The target was a protein from Cyanophyceae containing a glycosyltransferase subfamily 4-like N-terminal domain. Its site comprised an exposed strand, running from V121 to S126, and the helices and loops alongside it. Everything here, structures and outcomes alike, was computed, and nothing was measured in an assay.

The target sequence: MSRKLLFISTPVGFLGSGDGGGVELTIYNLARTLNKQGYAVRVVAPEASQLHDIPLITIAGNAQISAQSQGREAPILMPENAVLANMWHYAQQVQNEYDLIVNFAYDWLPFYLTPFFATPVAHLVSMASVSLAMDHIIPGLPR

The starting design, a 65-residue minibinder: GVELLERWRDKAGNLRRIYFNSNSDSYLINVIPKDSRKRDIIIDLDNKTGSASLTITDEDDLDDQ

Predicted complex (target, then binder):
């Protein structure tokens, strides 16, 4: 039985833009590697995204500014019609088709939504992405 | 390597685990719903080699706390 995985990409730019930095490469390499191992990985990403040989679901909405370009004390701001919110709304609608959801977005919204999911969620968080706004959401992480 | 830092059940009953991976300087935070089958999920990323892996272990007999 193949295991079905849904990756929720970064809301910063789009996959292929370079604006997401190393996260874009991480998403591709993990998805490609897992598909070779017999998983069924699909990636949810902003409109305009491209992935080579990996099933891609594109979602409309406004992109966010990278948390890495702002100081730790800067607020995490979500635009109107945010692509992050739209991607996670999609994830909620399709969650029963998947065995695991993997979050690559560093933002408060995915963490607040996680308790309402029936499908397991794994969040990947780079140390370089930790802001003060996230400290209360992810207790125990070094600052 | 990948090291388990903390595990607990949250107020909703979900099983949570935090791992740290020194090969990628990243955290993995797993949230397993209370009504789903117990499992451990490890994603290993290595910034030096660019390698990545996923391990899912069924954990009906995990005896942690």
């Amino acid at each position: 039985m193949s295991r079905k995985l849904l990756f929720i990409s970064t809301p910063v730019g789009f996959l292929g833009s370079g604006d997401g930095g190393g996260v874009e490469l991480t998403i591709y390499n993990l998805a490609r590697t897992l598909n070779k191992q017999g998983y069924a990985v699909r990636v949810v990403a902003p409109e305009a995204s491209q992935l080579h040989d990996i099933p891609l679901i594109t979602i409309a909405g406004n992109a966010q500014i990278s948390a890495q370009s702002q100081g730790r004390e800067a607020p995490i701001l979500m635009p109107e019609n945010a692509v992050l919110a739209n991607m996670w709304h999609y994830a909620q609608q399709v969650q029963n088709e998947y065995d695991l959801i993997v979050n690559f977005a560093y933002d408060w919204l995915p963490f607040y939504l996680t308790p309402f999911f029936a499908t397991p969620v794994a969040h990947l968080v780079s140390m370089a992405s930790v802001s003060l706004a996230m400290d209360h959401i992810i207790p125990g992480l070094p600052r | 390597g990948v090291e388990l830092l903390e595990r607990w059940r949250d107020k909703a009953g979900n099983l949570r685990r935090i791992y740290f991976n020194s090969n990628s300087d990243s955290y993995l935070i797993n949230v397993i719903p209370k009504d789903s089958r117990k499992r451990d999920i490890i994603i290993d990323l290595d910034n030096k080699t660019g390698s990545a892996s996923l391990t899912i272990t069924d954990e009906d007999d995990l005896d942690d706390q």

The binder's third strand paired with that target strand through backbone hydrogen bonds. Every substitution was made in the binder, on the best design so far.

The first trial, I29R, presumably made the binder far inferior to the starting design. In the third strand, I29 had rested against the target's F111, H123 and I138. With arginine, no reliable complex emerged, probably because a charge is costly to bury in such nonpolar surroundings.

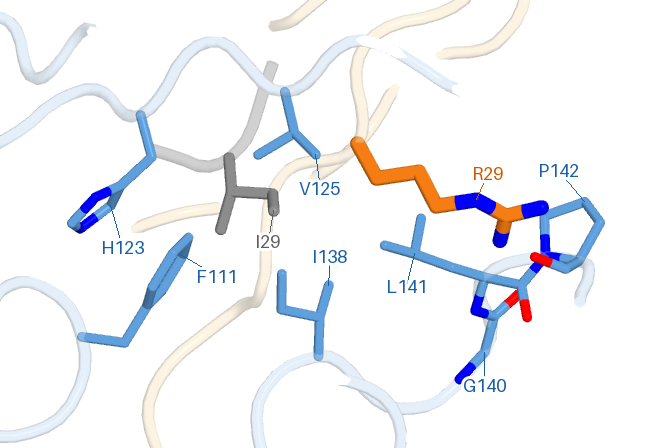
I29R overlaid on the earlier pose near target F111, H123 and I138, with the old side chain gray, the new one orange and target residues blue. Throughout, dashed lines are the polar contacts of just the one model drawn; the text follows the consensus of the predictions, so the two can differ.

The computed verdict on I43Y was reduced binding. From the fourth strand, isoleucine had touched target L30, V102 and L124. Tyrosine lost V102, suggesting that its larger, polar-tipped ring fitted this aliphatic patch less well.

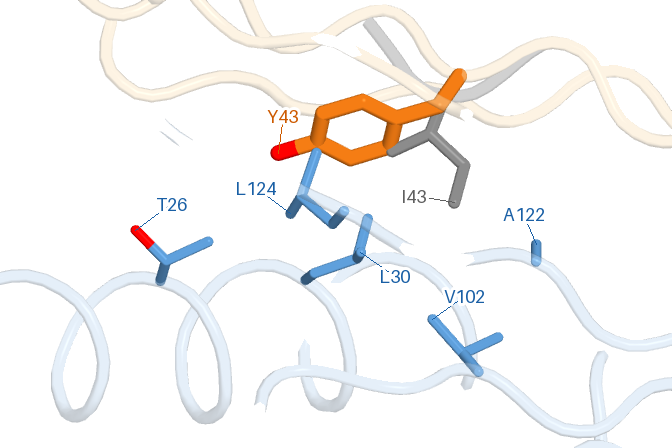
I43Y beside target L30, V102 and L124.

For P33G, the predicted outcome was a large loss of affinity. This loop proline had nestled against target A118, T119 and P120, whereas glycine made no lasting contact. Removing the ring likely sacrificed both packing surface and loop rigidity.

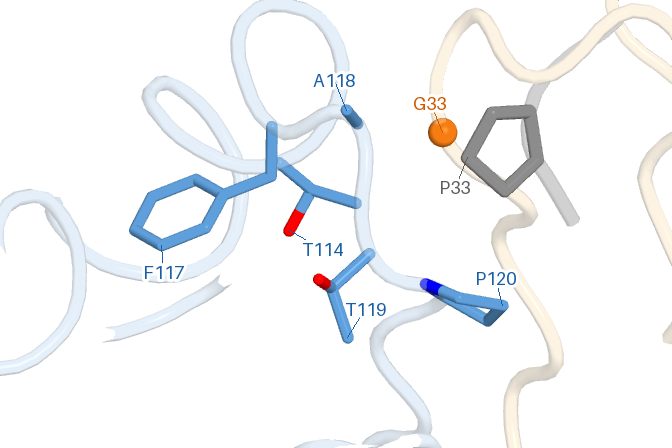
P33G beside target A118, T119 and P120.

Following I18L, P33L and A52L, the target was expected to be bound far worse. Binder I18, in the second strand, had only grazed target P139, and A52, in the fifth, had met L30. No dependable pose remained. Losing proline again was a plausible cause, but the three effects could not be separated.

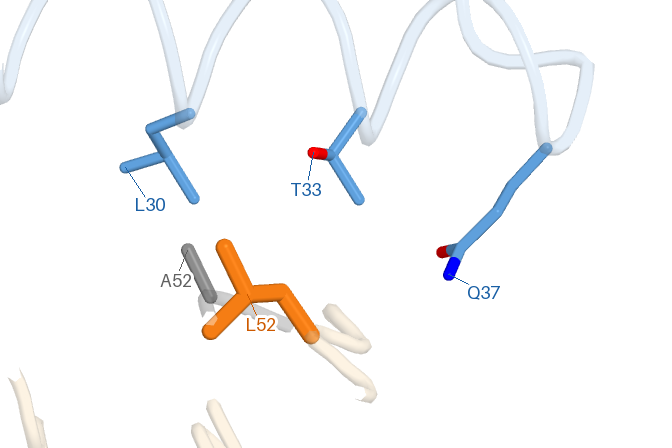
A52L near target L30, T33 and Q37.

The modelled consequence of Y27D, I29A and L54M was greatly weakened binding. Binder Y27 had covered target M127, L141 and P142, while L54, in the fifth strand, had touched L5, L34 and Y39. The variant could not be placed with confidence, perhaps because the pairing strand had lost so much nonpolar surface.

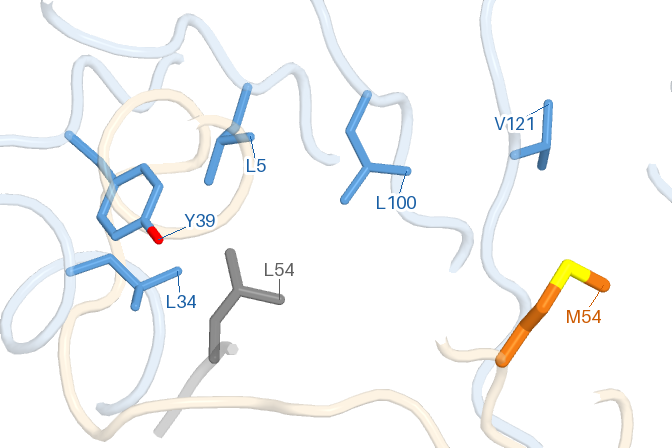
L54M overlaid on the earlier pose near target L5, L34 and Y39.

The predicted outcome of I29V for engagement of the target was an improvement. Valine gave up target I138 but kept F111 and the packing and backbone bond with H123. In the first strand, binder E6 gained a salt bridge to target R143, and binder W8 reached L141 and P142. The smaller side chain may have let these partners settle together. I29V was carried forward.

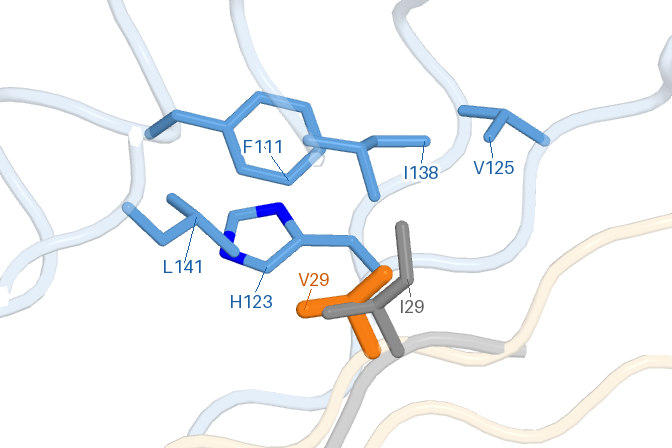
I29V beside target F111, H123 and I138.

L45H presumably made the binder inferior to the best design so far. In the fourth strand, leucine had touched target L30 and L124; histidine traded L30 for T26. Binder N47 gained hydrogen bonds to target G22 and T26, while binder D10 lost R143. The contacts gave no clear reason for the decline.

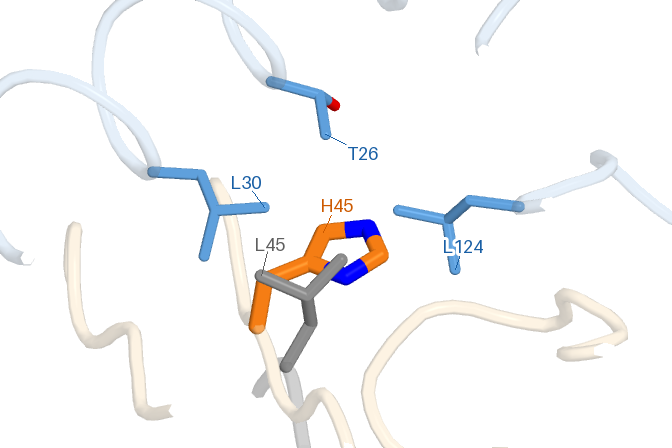
L45H beside target T26, L30 and L124.

The computed verdict on D10L, I32T and K38R was sharply reduced binding. Binder D10, in the first strand, had lain against target P142 and R143. Binder I32, in the third strand, and loop residue K38 had both touched target P120. With no trustworthy pose, the cause stayed unresolved.

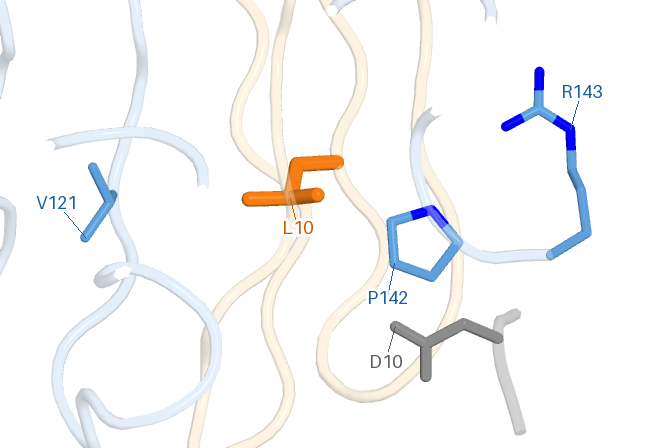
D10L overlaid on the earlier pose near target P142 and R143.

For K11R, P33I and A52S, the prediction was a large loss of affinity. Binder loop residue K11 had made a backbone bond with target R143, and A52 had touched T33. No convincing complex formed. The result fitted a preference for proline at binder position 33, without isolating it.

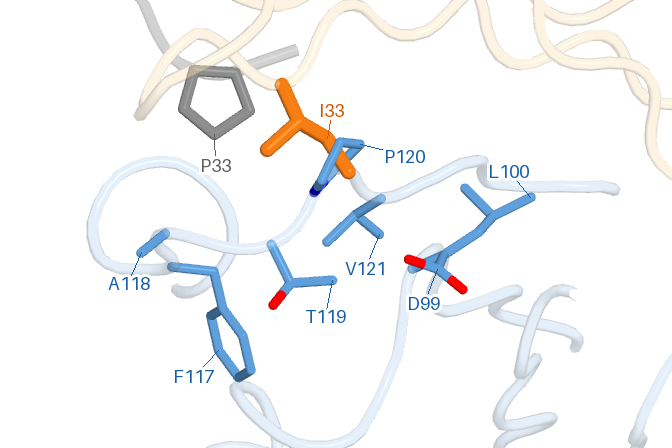
P33I overlaid on the earlier pose near target A118, T119 and P120.

Following E6D, the target was expected to be bound worse. Aspartate kept the charge but lost the salt bridge to target R143, probably because it was one carbon shorter. Binder W8 also let go of target L141, P142 and R143.

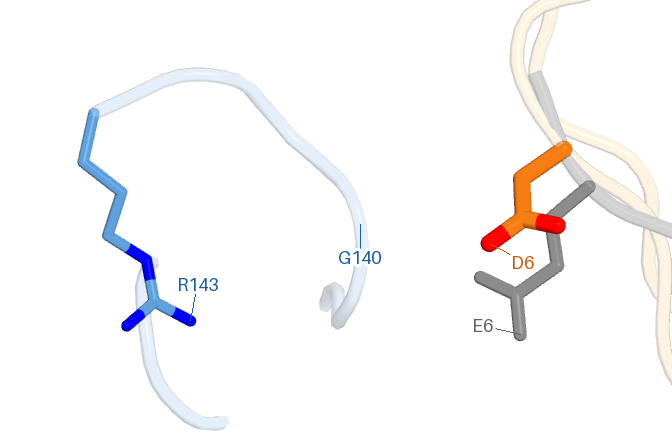
E6D near target G140 and R143.

The modelled consequence of S26L, K38M and L45H was strengthened binding. Where serine had skimmed the target strand, L26 leaned on target S126. M38 kept target P120 but left D99, and H45 met T26 and L30. Binder N47 hydrogen-bonded to target T26 and N29, although the binder's E6 salt bridge disappeared. Since L45H alone had been unfavorable, its companions evidently mattered. All three were carried forward.

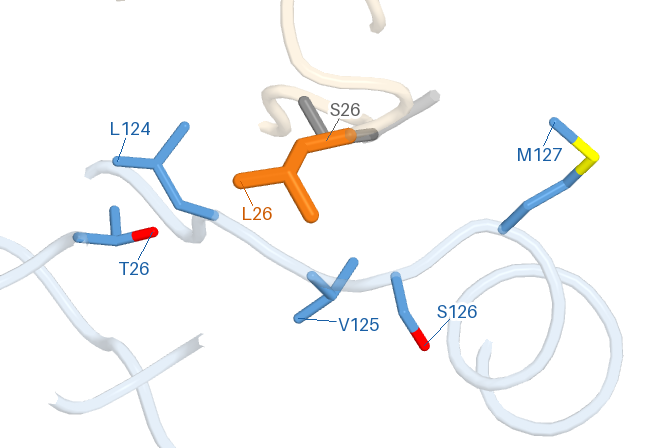
S26L beside target L124, V125, S126 and M127.

The predicted outcome of L26W, L28F and I41W was a large loss. W26 spread from target S126 to V23, T26, L124 and V125, while F28 simply kept L124. In the fourth strand, W41 added target P120 and A122 to L100. However, binder I32 lost target P120 and binder I43 lost V102, suggesting that the big rings displaced existing packing.

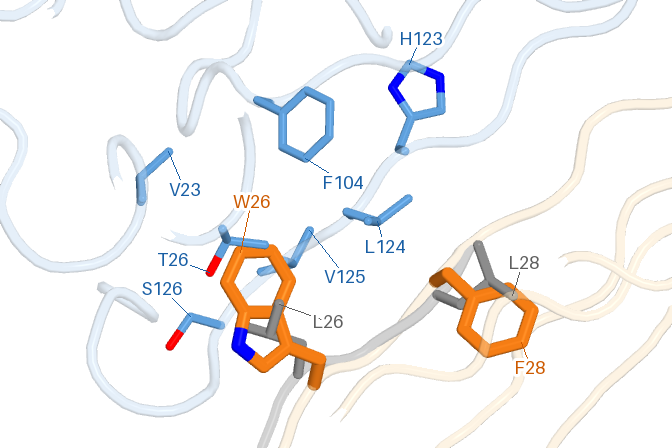
L26W and L28F near target V23, T26, L124 and S126.

Y27P, H45N and D58E presumably made the binder far inferior to the best design so far. Proline has no backbone NH to donate, and the bond to target V125 vanished, a likely contributor. N45 only brushed target T26 and L30, where histidine had packed. In the fifth strand, E58 preserved aspartate's salt bridge to target R3.

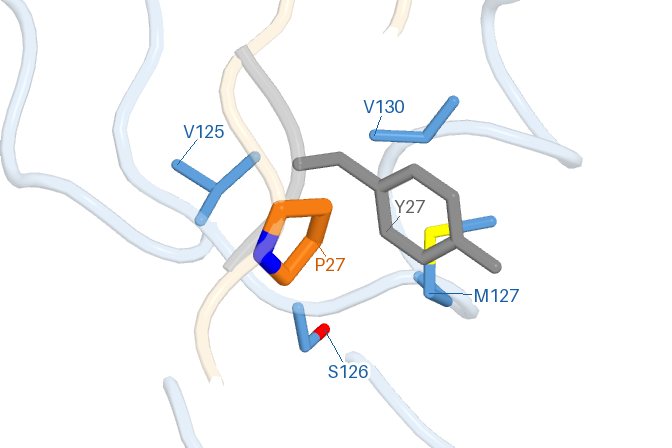
Y27P beside target V125, S126 and M127.

The computed verdict on V29F was essentially unchanged binding. Phenylalanine kept valine's contacts with target F111 and H123 and added V125, while binder A52 lost target L30. The pocket apparently tolerated a ring, but valine was retained.

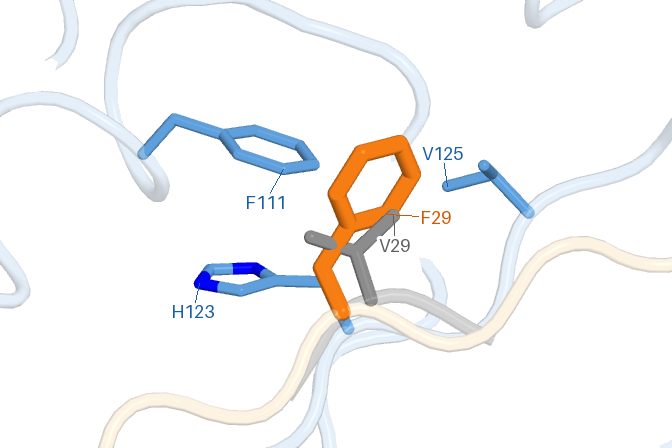
V29F beside target F111, H123 and V125.

For L26F, M38F and L54V, the predicted outcome was a loss of affinity. F26 added target L124 and V125, and F38 added R3 and D99. The shorter V54 kept L34 and its backbone bond to Y39 but stopped packing against L5 and Y39, and binder I32 lost target P120. Those losses may have outweighed the new contacts.

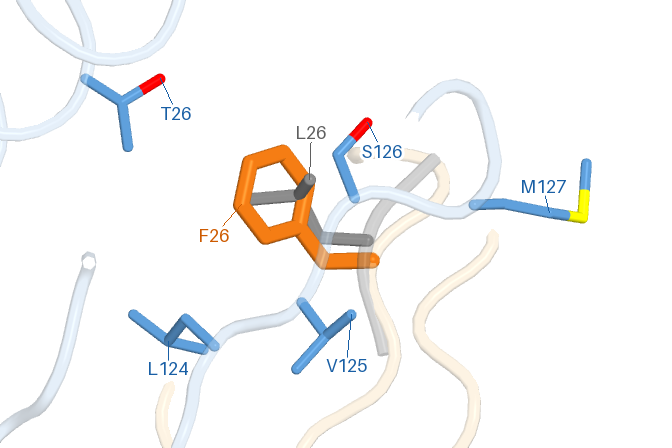
L26F beside target L124, V125 and S126.

Following D25G, L26S and V29F, the target was expected to be bound better. Where aspartate had grazed target S126, G25 made a backbone bond with M127, and the restored serine again touched the target only lightly. F29 now reached target V125, I138 and L141 as well as F111 and H123, and binder E6 and W8 regained R143. Since V29F alone had been neutral, the smaller neighbors perhaps helped the ring seat more deeply. All three were kept.

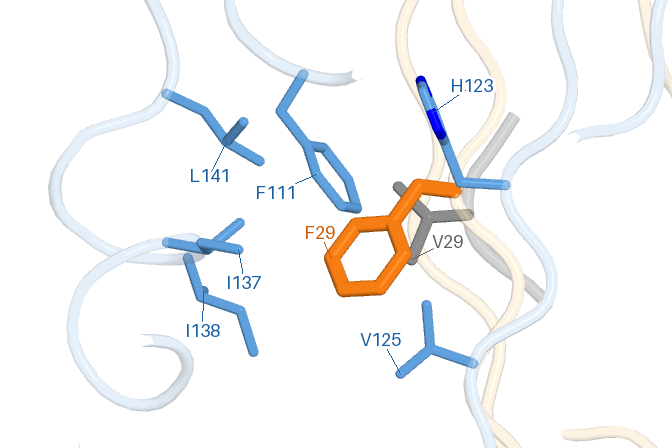
V29F among target F111, H123, V125, I138 and L141.

That variant was the overall best. It differed from the start by D25G, I29F, K38M and L45H, and had a confidently modelled interface and far better predicted binding.

The final sequence: GVELLERWRDKAGNLRRIYFNSNSGSYLFNVIPKDSRMRDIIIDHDNKTGSASLTITDEDDLDDQ

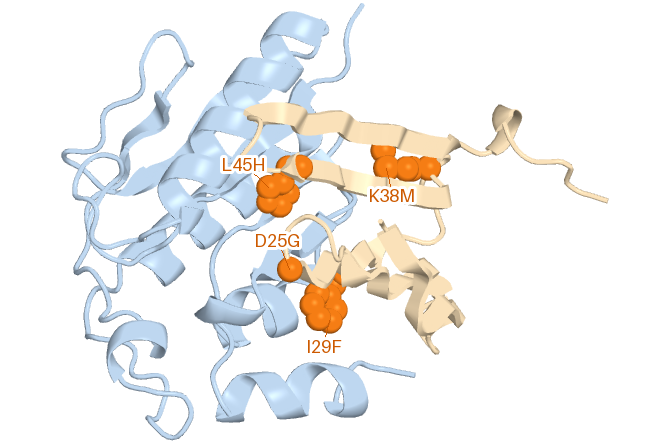
The final complex, with the target pale blue, the binder pale orange and side chains that differ from the start as orange spheres.

So what did this target want? The predictions favored unbroken strand pairing, with binder positions 25, 27, 29 and 31 bonding to the backbone of target M127, V125, H123 and V121. They favored a nonpolar side chain at 29, either valine or phenylalanine, the latter best alongside G25 and S26. Proline suited position 33, against target P120; isoleucine suited 43, against L30 and V102; and glutamate suited 6, with the length to reach R143. Support for Y27 and L54, and for H45 with M38, came only from combined substitutions.

The predictions argued against arginine at 29, glycine at 33, tyrosine at 43 and aspartate at 6. Less directly, they discouraged proline within the pairing strand and piling large rings into positions 26, 28, 38 and 41, where extra contacts came with weaker computed binding.